Phe63 is the most distinctive residue of this site: an aromatic side chain carried on a loop of the target, a macro domain-containing protein from Bacillota. Next to it lie the strand residues Ile59, Ile60, Pro61 and Tyr69, with Phe101 close by on a helix. Charged residues surround this greasy patch: Arg41, Glu44, Lys48 and Lys100 on helices, Asp68 and Glu102 on loops. A binder here has to satisfy both characters at once.

All the structures and outcomes below come from a structure prediction model; no assay has measured any of them.

The target's sequence: MDIRFVKGNIFELQSDAILYFIENSLLEENSKKLVEKAGERILEPLTKISGIEKGECKIIPAFNLISDYVILANLPENLKDYNKNIFKNLIYNVFCEMKKFEIHSLNIDYSFLTEKYSSEFVNLINEVIDEKSLRISDFLVFMCKS

The binder is a minibinder of 92 residues, and its starting sequence is: MKILKKFGISMEKLIKLTIKKFKELGKDPNAKELKKRLNEYKKAIKKNKSEKKIKEIKKELEKELRQSLVLLSIYLGLKSAKEAIKYLEENQ

In silico complex, binder last:
């Protein structure tokens, strides 16, 4: 697996998919920027899959985005105790979706995750990669600094 | 599309099956958009547009089809676009 830190936002960097974070109670507010960038066609599948539990992810088309897919993910509030496992399971589930849909590159909002969790989240991603033997995977992950 | 080569189905036949299934599911806007892209491609060939222009239009059609198959997988509760193609073949 190749992890690269780059300047830019997740919507503008060319990749197969973007990772986009939602919270069920804030779905409309969280999705406003996504709808603005992807266009109104994304609204219907967003509403169909809005029951994403913490640690789950689901994939939808990216429509008008440069990327082909959006992987929607529901983050734990913090990385304390049990929530570390929820986050690691979420990251593993994202990589599993990438395998299913033959996705080879992914944009992750590094600035957002650092603000929410500090840079500790990177260590947890590396733990998942090691524990699931994903180092040899042909995935390219862009950590986007906006 | 690489996935089409694995199933031995033509792109046009898969598009028509996808349009039919969208209509059956009440997803007429998705059916209309996919049909529009197919008609644009056929029109470009009939009018002998440049090879570059035809390739661009085909690329947009393939993108719309790929997105449509992901949408079908969501609507049908299937795990992937690949499963959606299999479903369409088995339920012609």
């Amino acid at each position: 697996m190749d992890i690269r830190f780059v300047k830019g936002n997740i919507f503008e960097l060319q990749s197969d998919a973007i990772l986009y974070f939602i919270e069920n109670s804030l779905l409309e507010e969280n999705s406003k920027k996504l709808v603005e960038k992807a266009g109104e066609r994304i609204l219907e599948p967003l509403t169909k899959i809005s029951g994403i539990e913490k640690g789950e992810c689901k994939i939808i088309p990216a429509f008008n985005l440069i990327s082909d897919y959006v992987i929607l993910a529901n983050l734990p509030e913090n990385l304390k105790d049990y929530n570390k496992n929820i986050f690691k399971n979420l990251i593993y589930n994202v990589f599993c979706e990438m395998k299913k849909f033959e996705i080879h590159s992914l944009n992750i909002d590094y600035s957002f995750l650092t603000e929410k969790y500090s840079s500790e989240f990177v260590n947890l991603i590396n733990e998942v990669i090691d524990e699931k033997s994903l180092r040899i995977s042909d995935f390219l992950v862009f950590m986007c600094k906006s | 599309m690489k996935i089409l080569k694995k199933f031995g189905i033509s792109m046009e036949k898969l598009i028509k099956l996808t349009i039919k299934k969208f209509k059956e599911l009440g997803k007429d806007p998705n059916a209309k958009e996919l049909k529009k892209r197919l008609n644009e491609y056929k029109k470009a060939i009939k009018k002998n547009k440049s090879e570059k222009k035809i390739k661009e239009i085909k690329k947009e059609l393939e993108k719309e089809l790929r997105q449509s198959l992901v949408l079908l997988s969501i609507y049908l509760g299937l795990k992937s676009a690949k499963e959606a193609i299999k479903y369409l073949e088995e339920n012609q």

In the starting model, the binder's helix 4 does most of the work. Its Val70 and Leu71 cover the greasy patch, Gln67 lies against Pro61 and Phe63, and Ile74 touches Ile60. Around them, Glu64 pairs with Arg41, Arg66 with Asp68, and Tyr75 hydrogen-bonds to Glu44. Lys63 and Gln67 also hydrogen-bond to the backbone of Phe63. Further out, Lys6 on helix 1 pairs with Glu102, and Lys27 on a loop pairs with Glu44.

Choose one label for alanine in place of Glu33, on the binder's helix 3: beneficial, detrimental, or neutral.

Prediction: Neutral. The starting design stays the best design so far. Glu33 only grazes the target's Arg41, and alanine does the same. The mutation removes a negative charge near a positive one, but the contact is probably too slight for that to count.

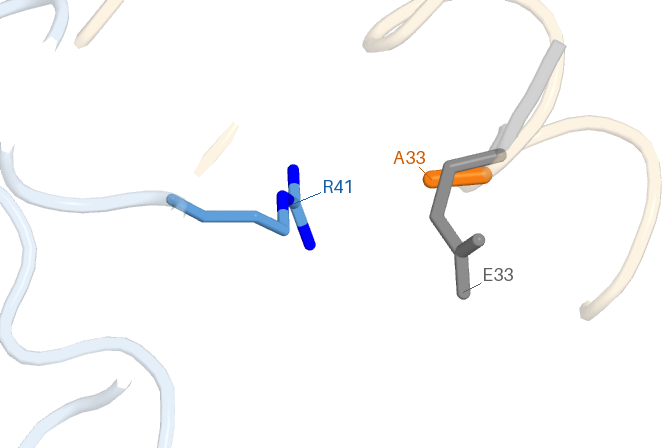
Alanine in place of the binder's Glu33, near the target's Arg41, with the old side chain gray, the new one orange and the target's residues blue. Throughout, dashed lines are the polar contacts of just the one model drawn; the text counts only contacts that most of the models share.

Is the variant with phenylalanine in place of Val70, on helix 4, a poorer binder of the target than the best design so far?

Prediction: No, an equivalent binder. The starting design is kept. Val70 lies against Ile60, Pro61, Tyr69 and Phe101; phenylalanine keeps all four and adds Ile59. Elsewhere, Lys6 loses its salt bridge with Glu102 and Lys63 its hydrogen bond to the backbone of Phe63, while Asn30 gains one to Arg41. The extra aromatic contact may simply be offset by these losses.

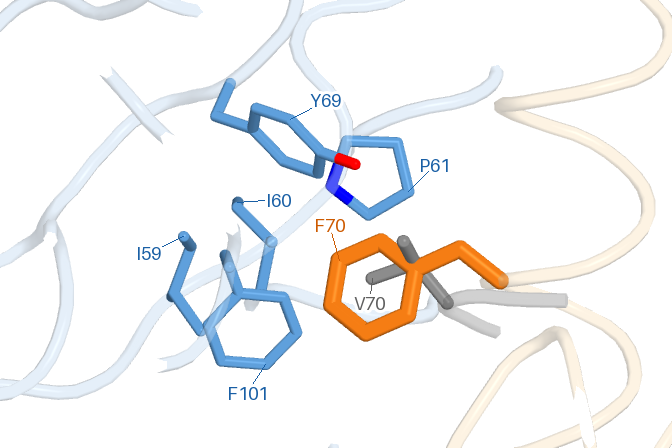
Phenylalanine in place of the binder's Val70, with the target's Ile59, Ile60, Pro61, Tyr69 and Phe101.

What would you expect if glutamine in place of Tyr75, near the end of helix 4, were applied to the binder and then tested against the target?

Prediction: Expect weaker binding, likely. The starting design remains the reference. Tyr75 hydrogen-bonds to the target's Glu44 and also lies against it. The model settles on no reliable placement for the glutamine variant, so its new contacts cannot be read. Glutamine is polar but has no aromatic ring, and losing the ring's surface is a plausible reason for the drop.

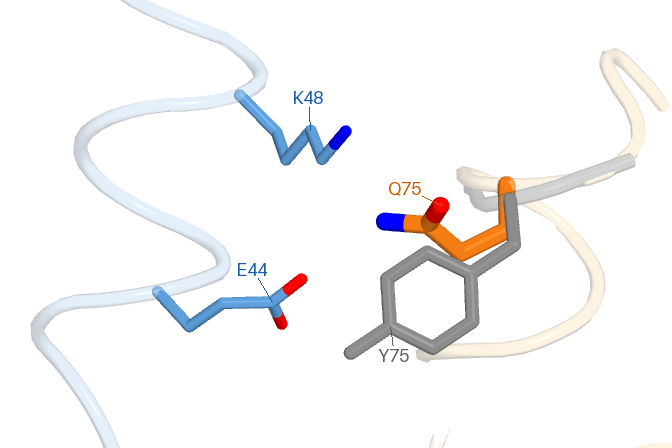
Glutamine in place of the binder's Tyr75, laid onto the earlier design's pose, with the target's Glu44 and Lys48.

What happens to binding of the target when the binder carries two mutations together, lysine in place of Glu64 on helix 4 and arginine in place of Lys79 on a loop?

Prediction: Binding probably deteriorates. The starting design is still the one to beat. Glu64 forms a salt bridge with the target's Arg41, and lysine would set positive against positive there. Lys79 only brushes Lys100 and Phe101, and arginine keeps its positive charge. The variant has no dependable modelled pose. The reversed charge at position 64 is a likely contributor, but the pair is not separated here.

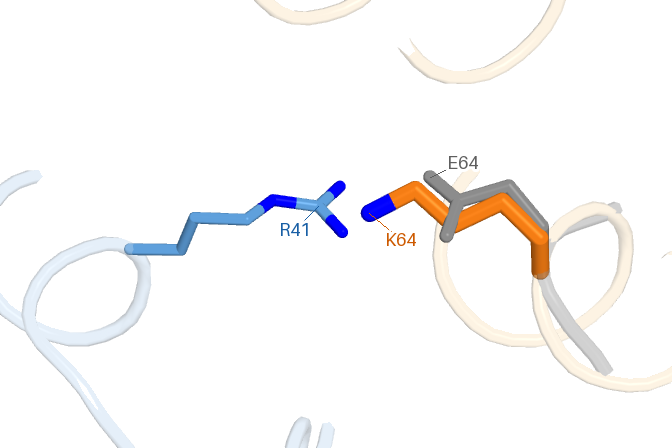
Lysine in place of the binder's Glu64, laid onto the earlier design's pose, with the target's Arg41.

Choose one label for aspartate in place of Lys79, on the loop after helix 4: beneficial, detrimental, or neutral.

Prediction: Beneficial, and by a large margin. This variant becomes the best design so far. Residue 79 makes only light contact with the target's Lys100 and Phe101, before and after. What changes is the charge: a lysine facing Lys100 gives way to an acid, which probably replaces repulsion with attraction. Nearby, Ser80 now rests on Lys100, and Asn30 gains a hydrogen bond to Arg41.

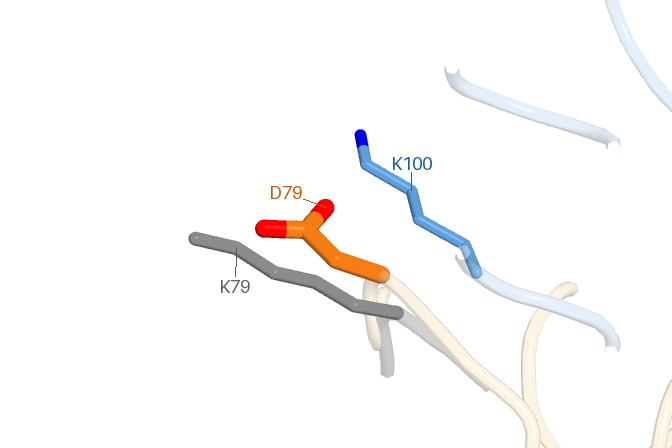
Aspartate in place of the binder's Lys79, near the target's Lys100.

Is the variant with glutamine in place of Glu64 a poorer binder of the target than the best design so far?

Prediction: Yes, a far poorer binder. The aspartate-79 design is kept. Glutamine is close to glutamate in size but has no charge, so it cannot form the salt bridge with the target's Arg41. Here the mutation stands alone, which makes the lost charge the likeliest reason. The model finds no trustworthy pose for this variant, so no replacement contacts can be described.

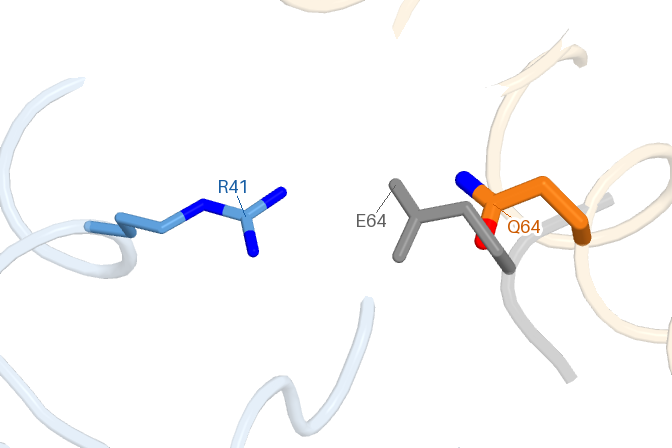
Glutamine in place of the binder's Glu64, with the target's Arg41.

What would you expect if isoleucine in place of Val70 were applied to the binder and then tested against the target?

Prediction: Expect much weaker binding, probably. The aspartate-79 design stays in front. Val70 now touches Ile59, Ile60, Pro61, Tyr69 and Phe101; isoleucine keeps only Ile60, Pro61 and Tyr69, and Ser80 comes away from Lys100. The lost contacts agree with the direction, but not obviously with the size of the fall. Extra bulk alone is no explanation, since the larger phenylalanine is tolerated here in the starting design.

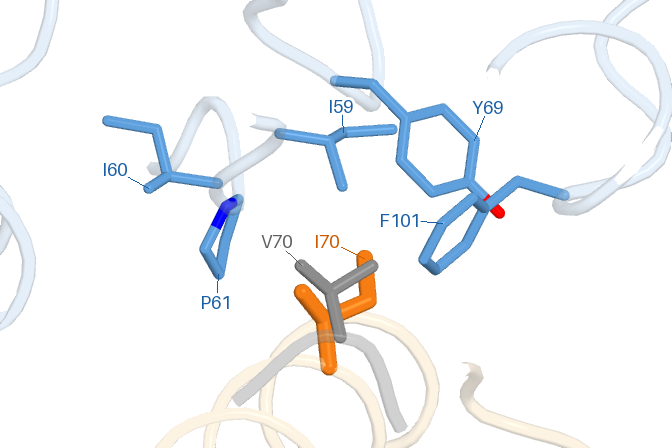
Isoleucine in place of the binder's Val70, with the target's Ile59, Ile60, Pro61, Tyr69 and Phe101.

What happens to binding of the target when the binder carries glutamate in place of Pro29, on helix 3, together with alanine in place of Val70?

Prediction: Binding probably improves. The double mutant becomes the best design so far. Residue 29 has no lasting contact with the target in either form. Alanine at 70 is smaller and gives up Ile59 and Ile60, keeping Pro61, Tyr69 and Phe101, while Lys63 now reaches Asp68. Fewer contacts at position 70 do not explain a gain, and the two mutations cannot be told apart.

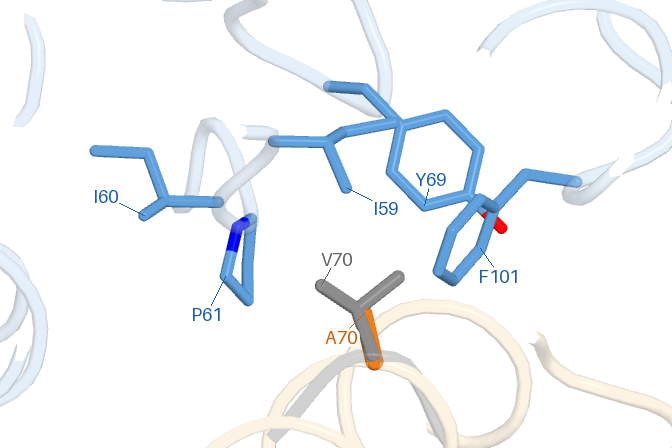
Alanine in place of the binder's Val70, with the target's Ile59, Ile60, Pro61, Tyr69 and Phe101.

Choose one label for arginine in place of Lys59, on helix 4: beneficial, detrimental, or neutral.

Prediction: Neutral. The design with Glu29 and Ala70 is kept. Neither lysine nor arginine holds a steady contact with the target here, and both are positively charged. A conservative swap away from the interface would be expected to change little.

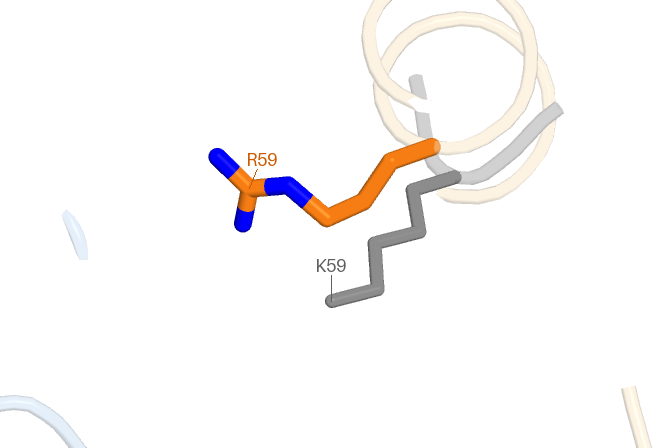
Arginine in place of the binder's Lys59, where no target residue is close enough to be drawn.

Is the variant with lysine in place of Arg66, on helix 4, a poorer binder of the target than the best design so far?

Prediction: No, it is a better binder. It becomes the best design so far. The salt bridge with the target's Asp68 survives, as expected when one positive side chain replaces another. Other contacts appear: Ile3 lies against Glu102 and Ser73 against Phe101. These may help, though the contacts do not show why lysine should surpass arginine.

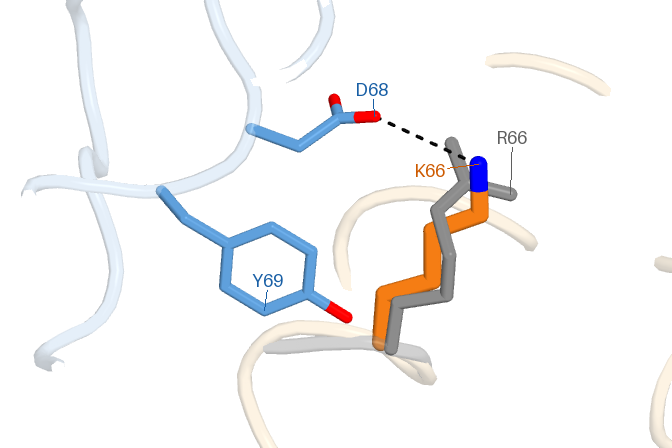
Lysine in place of the binder's Arg66, with the target's Asp68 and Tyr69.

What would you expect if three helix 4 mutations, arginine in place of Lys59, serine in place of Gln67 and histidine in place of Tyr75, were applied to the binder together and then tested against the target?

Prediction: Expect stronger binding, probably. The triple mutant becomes the best design so far. Serine, being shorter, keeps Pro61 but loses Phe63 and the hydrogen bond to its backbone. Histidine, still aromatic and polar, keeps both the hydrogen bond to Glu44 and the packing against it. Lys27 gives up its salt bridge with Glu44, while Asn30 gains a hydrogen bond to that residue. Arginine at 59 alone is neutral in the previous background, but the shares of the other two remain unknown.

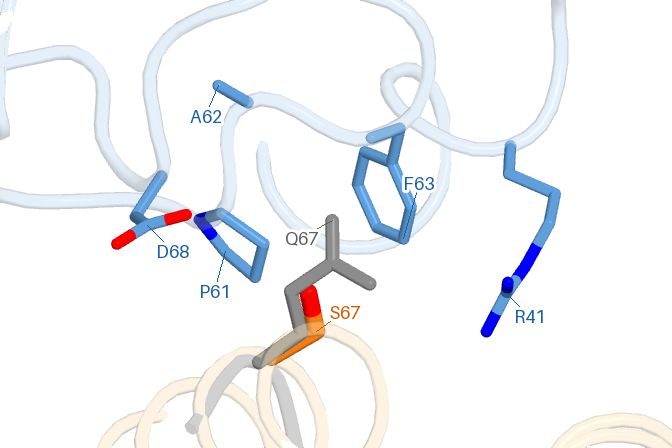
Serine in place of the binder's Gln67, with the target's Arg41, Pro61, Ala62, Phe63 and Asp68.

What happens to binding of the target when the binder carries threonine in place of Ile15 and leucine in place of Phe22, both on helix 2?

Prediction: Binding probably deteriorates. The triple mutant is kept. Neither position has a steady contact with the target, before or after. Lys27 regains its salt bridge with Glu44, but Asn30 loses its hydrogen bond there and Ser67 leaves Pro61. This mixed exchange does not settle the cause, and neither mutation can be singled out.

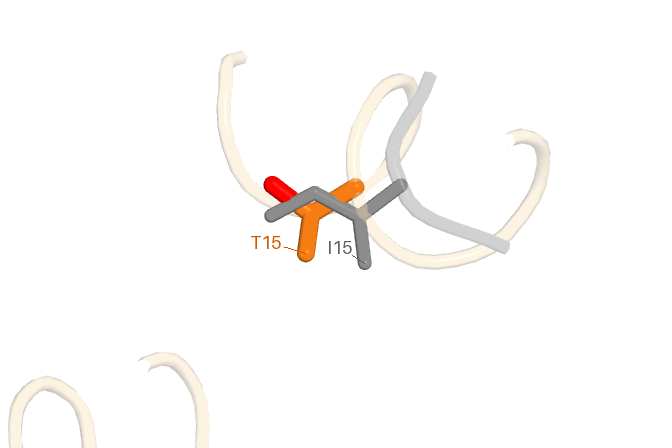
Threonine in place of the binder's Ile15, where no target residue is close enough to be drawn.

Choose one label for glutamate in place of Ala70: beneficial, detrimental, or neutral.

Prediction: Detrimental, and strongly so. The best design so far keeps its alanine. Ala70 touches only Pro61 at this stage; glutamate touches Pro61, Tyr69 and Phe101 and hydrogen-bonds to Tyr69. Yet Leu71 moves off Pro61, and Ile3 and Lys66 lose their packing. More contacts do not mean a better prediction: a charged side chain probably sits poorly against this largely nonpolar patch.

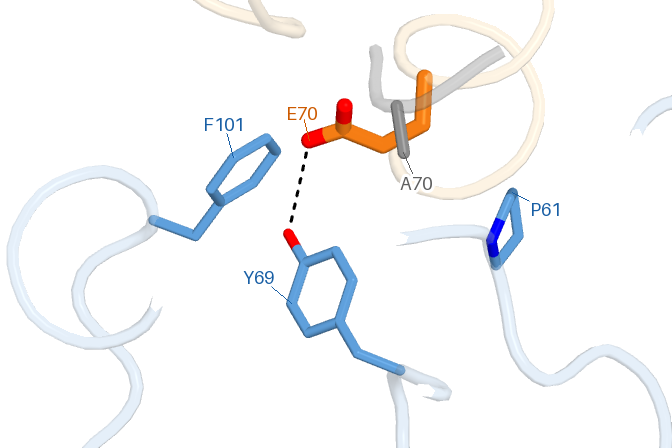
Glutamate in place of the binder's Ala70, with the target's Pro61, Tyr69 and Phe101.

Is the variant with methionine in place of Lys21, on helix 2, a poorer binder of the target than the best design so far?

Prediction: No, an equivalent binder. The best design so far is unchanged. Residue 21 has no steady contact with the target in either form, so losing its charge probably matters little. Elsewhere, Arg59 gains a salt bridge with Asp68, while Glu33 loses its packing on Arg41.

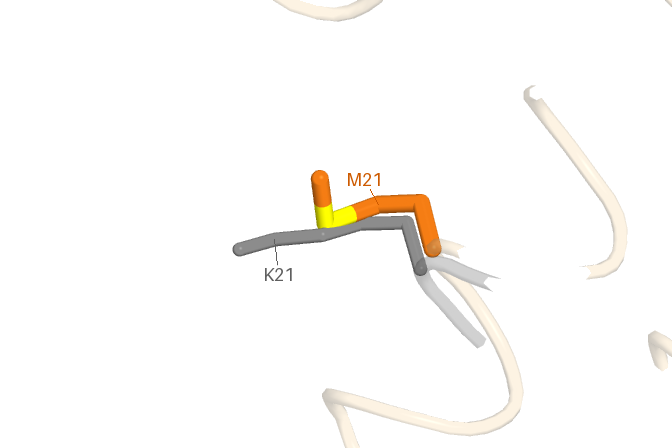
Methionine in place of the binder's Lys21, where no target residue is close enough to be drawn.

What would you expect if phenylalanine in place of Ile74, on helix 4, were applied to the binder and then tested against the target?

Prediction: Expect weaker binding, likely. Isoleucine is retained. Ile74 lies against the target's Lys48 and Ile60. The larger, aromatic phenylalanine keeps Lys48 but trades Ile60 for Pro45 and Ile49. Losing the contact with Ile60 may be part of the cost, one that the new neighbors do not repay.

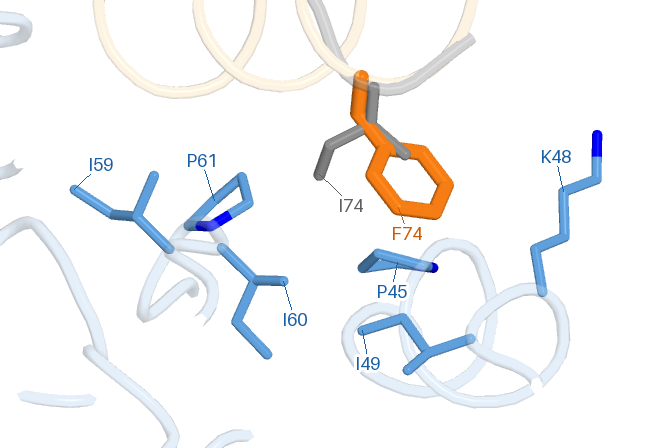
Phenylalanine in place of the binder's Ile74, with the target's Pro45, Lys48, Ile49, Ile59, Ile60 and Pro61.

What happens to binding of the target when the binder carries methionine in place of Leu4, on helix 1?

Prediction: Binding probably stays level. The best design so far stands. Both side chains are nonpolar, and neither holds a steady contact with the target. Lys6 loses its salt bridge with Glu102 while His75 gains packing on Lys48, a trade that may roughly balance.

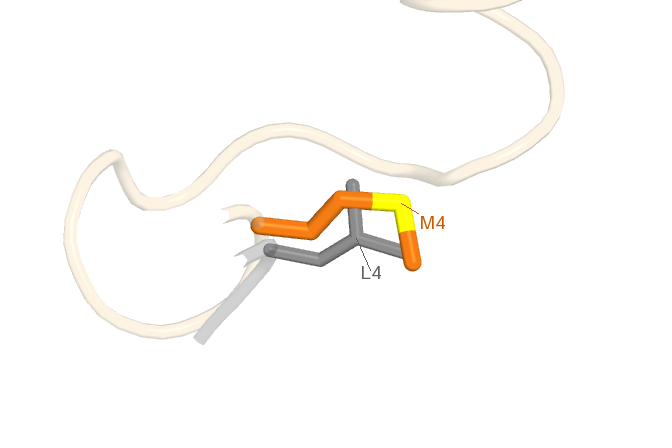
Methionine in place of the binder's Leu4, where no target residue is close enough to be drawn.

Choose one label for methionine in place of Lys27, on the loop before helix 3: beneficial, detrimental, or neutral.

Prediction: Neutral. The best design so far is again retained. Lys27 no longer has its original salt bridge and only skims the target's Glu44; methionine does likewise. With so light a contact, the lost charge probably costs little.

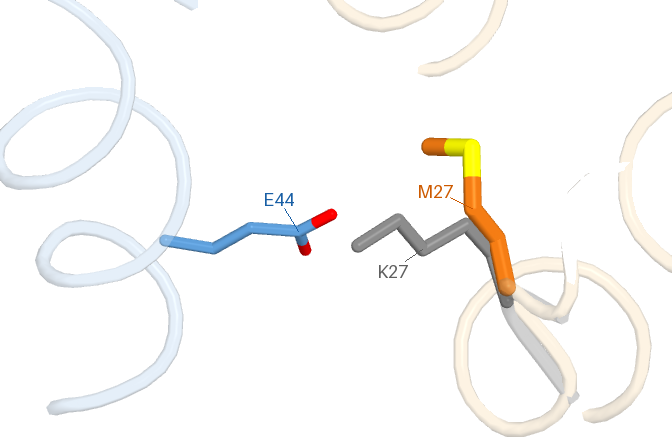
Methionine in place of the binder's Lys27, near the target's Glu44.

The overall best is therefore the triple mutant, which carries Glu29, Arg59, Lys66, Ser67, Ala70, His75 and Asp79. It is predicted to bind far better than the starting design, through a confidently modelled interface.

Its sequence: MKILKKFGISMEKLIKLTIKKFKELGKDENAKELKKRLNEYKKAIKKNKSEKKIKEIKRELEKELKSSLALLSIHLGLDSAKEAIKYLEENQ

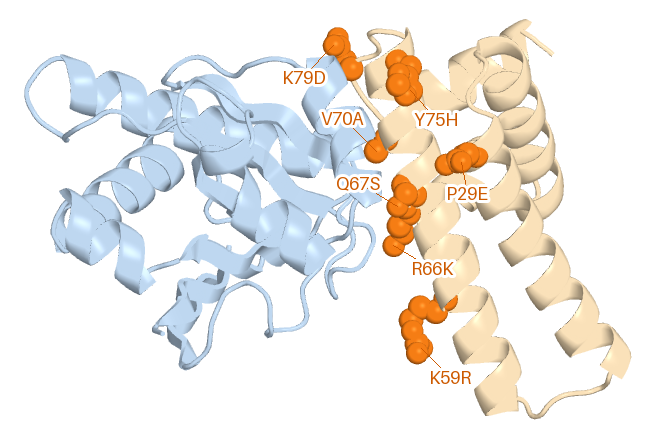
The whole final complex, with the target pale blue, the binder pale orange, and the side chains that differ from the start shown as orange spheres.

What does this target want from a binder? The predictions favor a helix laid across Pro61 and Phe63, with charges at its edges matched to the target's own. Position 64 needs an acid for Arg41: neutral glutamine is far worse alone, and lysine is worse in company. Position 66 suits a positive side chain facing Asp68, with lysine favored over arginine. Position 79 favors an acid near Lys100.

Position 70 calls for an uncharged side chain, but size is no simple guide: alanine belongs to an improved pair, phenylalanine is neutral, and isoleucine is far worse. Isoleucine is preferred to phenylalanine at 74. At 75, an aromatic side chain that can also hydrogen-bond to Glu44 looks suitable; tyrosine outranks glutamine, and histidine appears in an improved combination. Serine at 67 is acceptable in that same combination, its own effect unknown. Leu71, against Pro45, Pro61 and Phe63, and Lys63, bonded to the loop's backbone, also support the final interface, though neither is varied here.

The things to avoid are a lost or reversed charge opposite Arg41, a positive charge beside Lys100, and a charged side chain against the patch at Pro61, Tyr69 and Phe101. Contact counting is also a poor guide, since glutamate at 70 gains contacts and still fares far worse.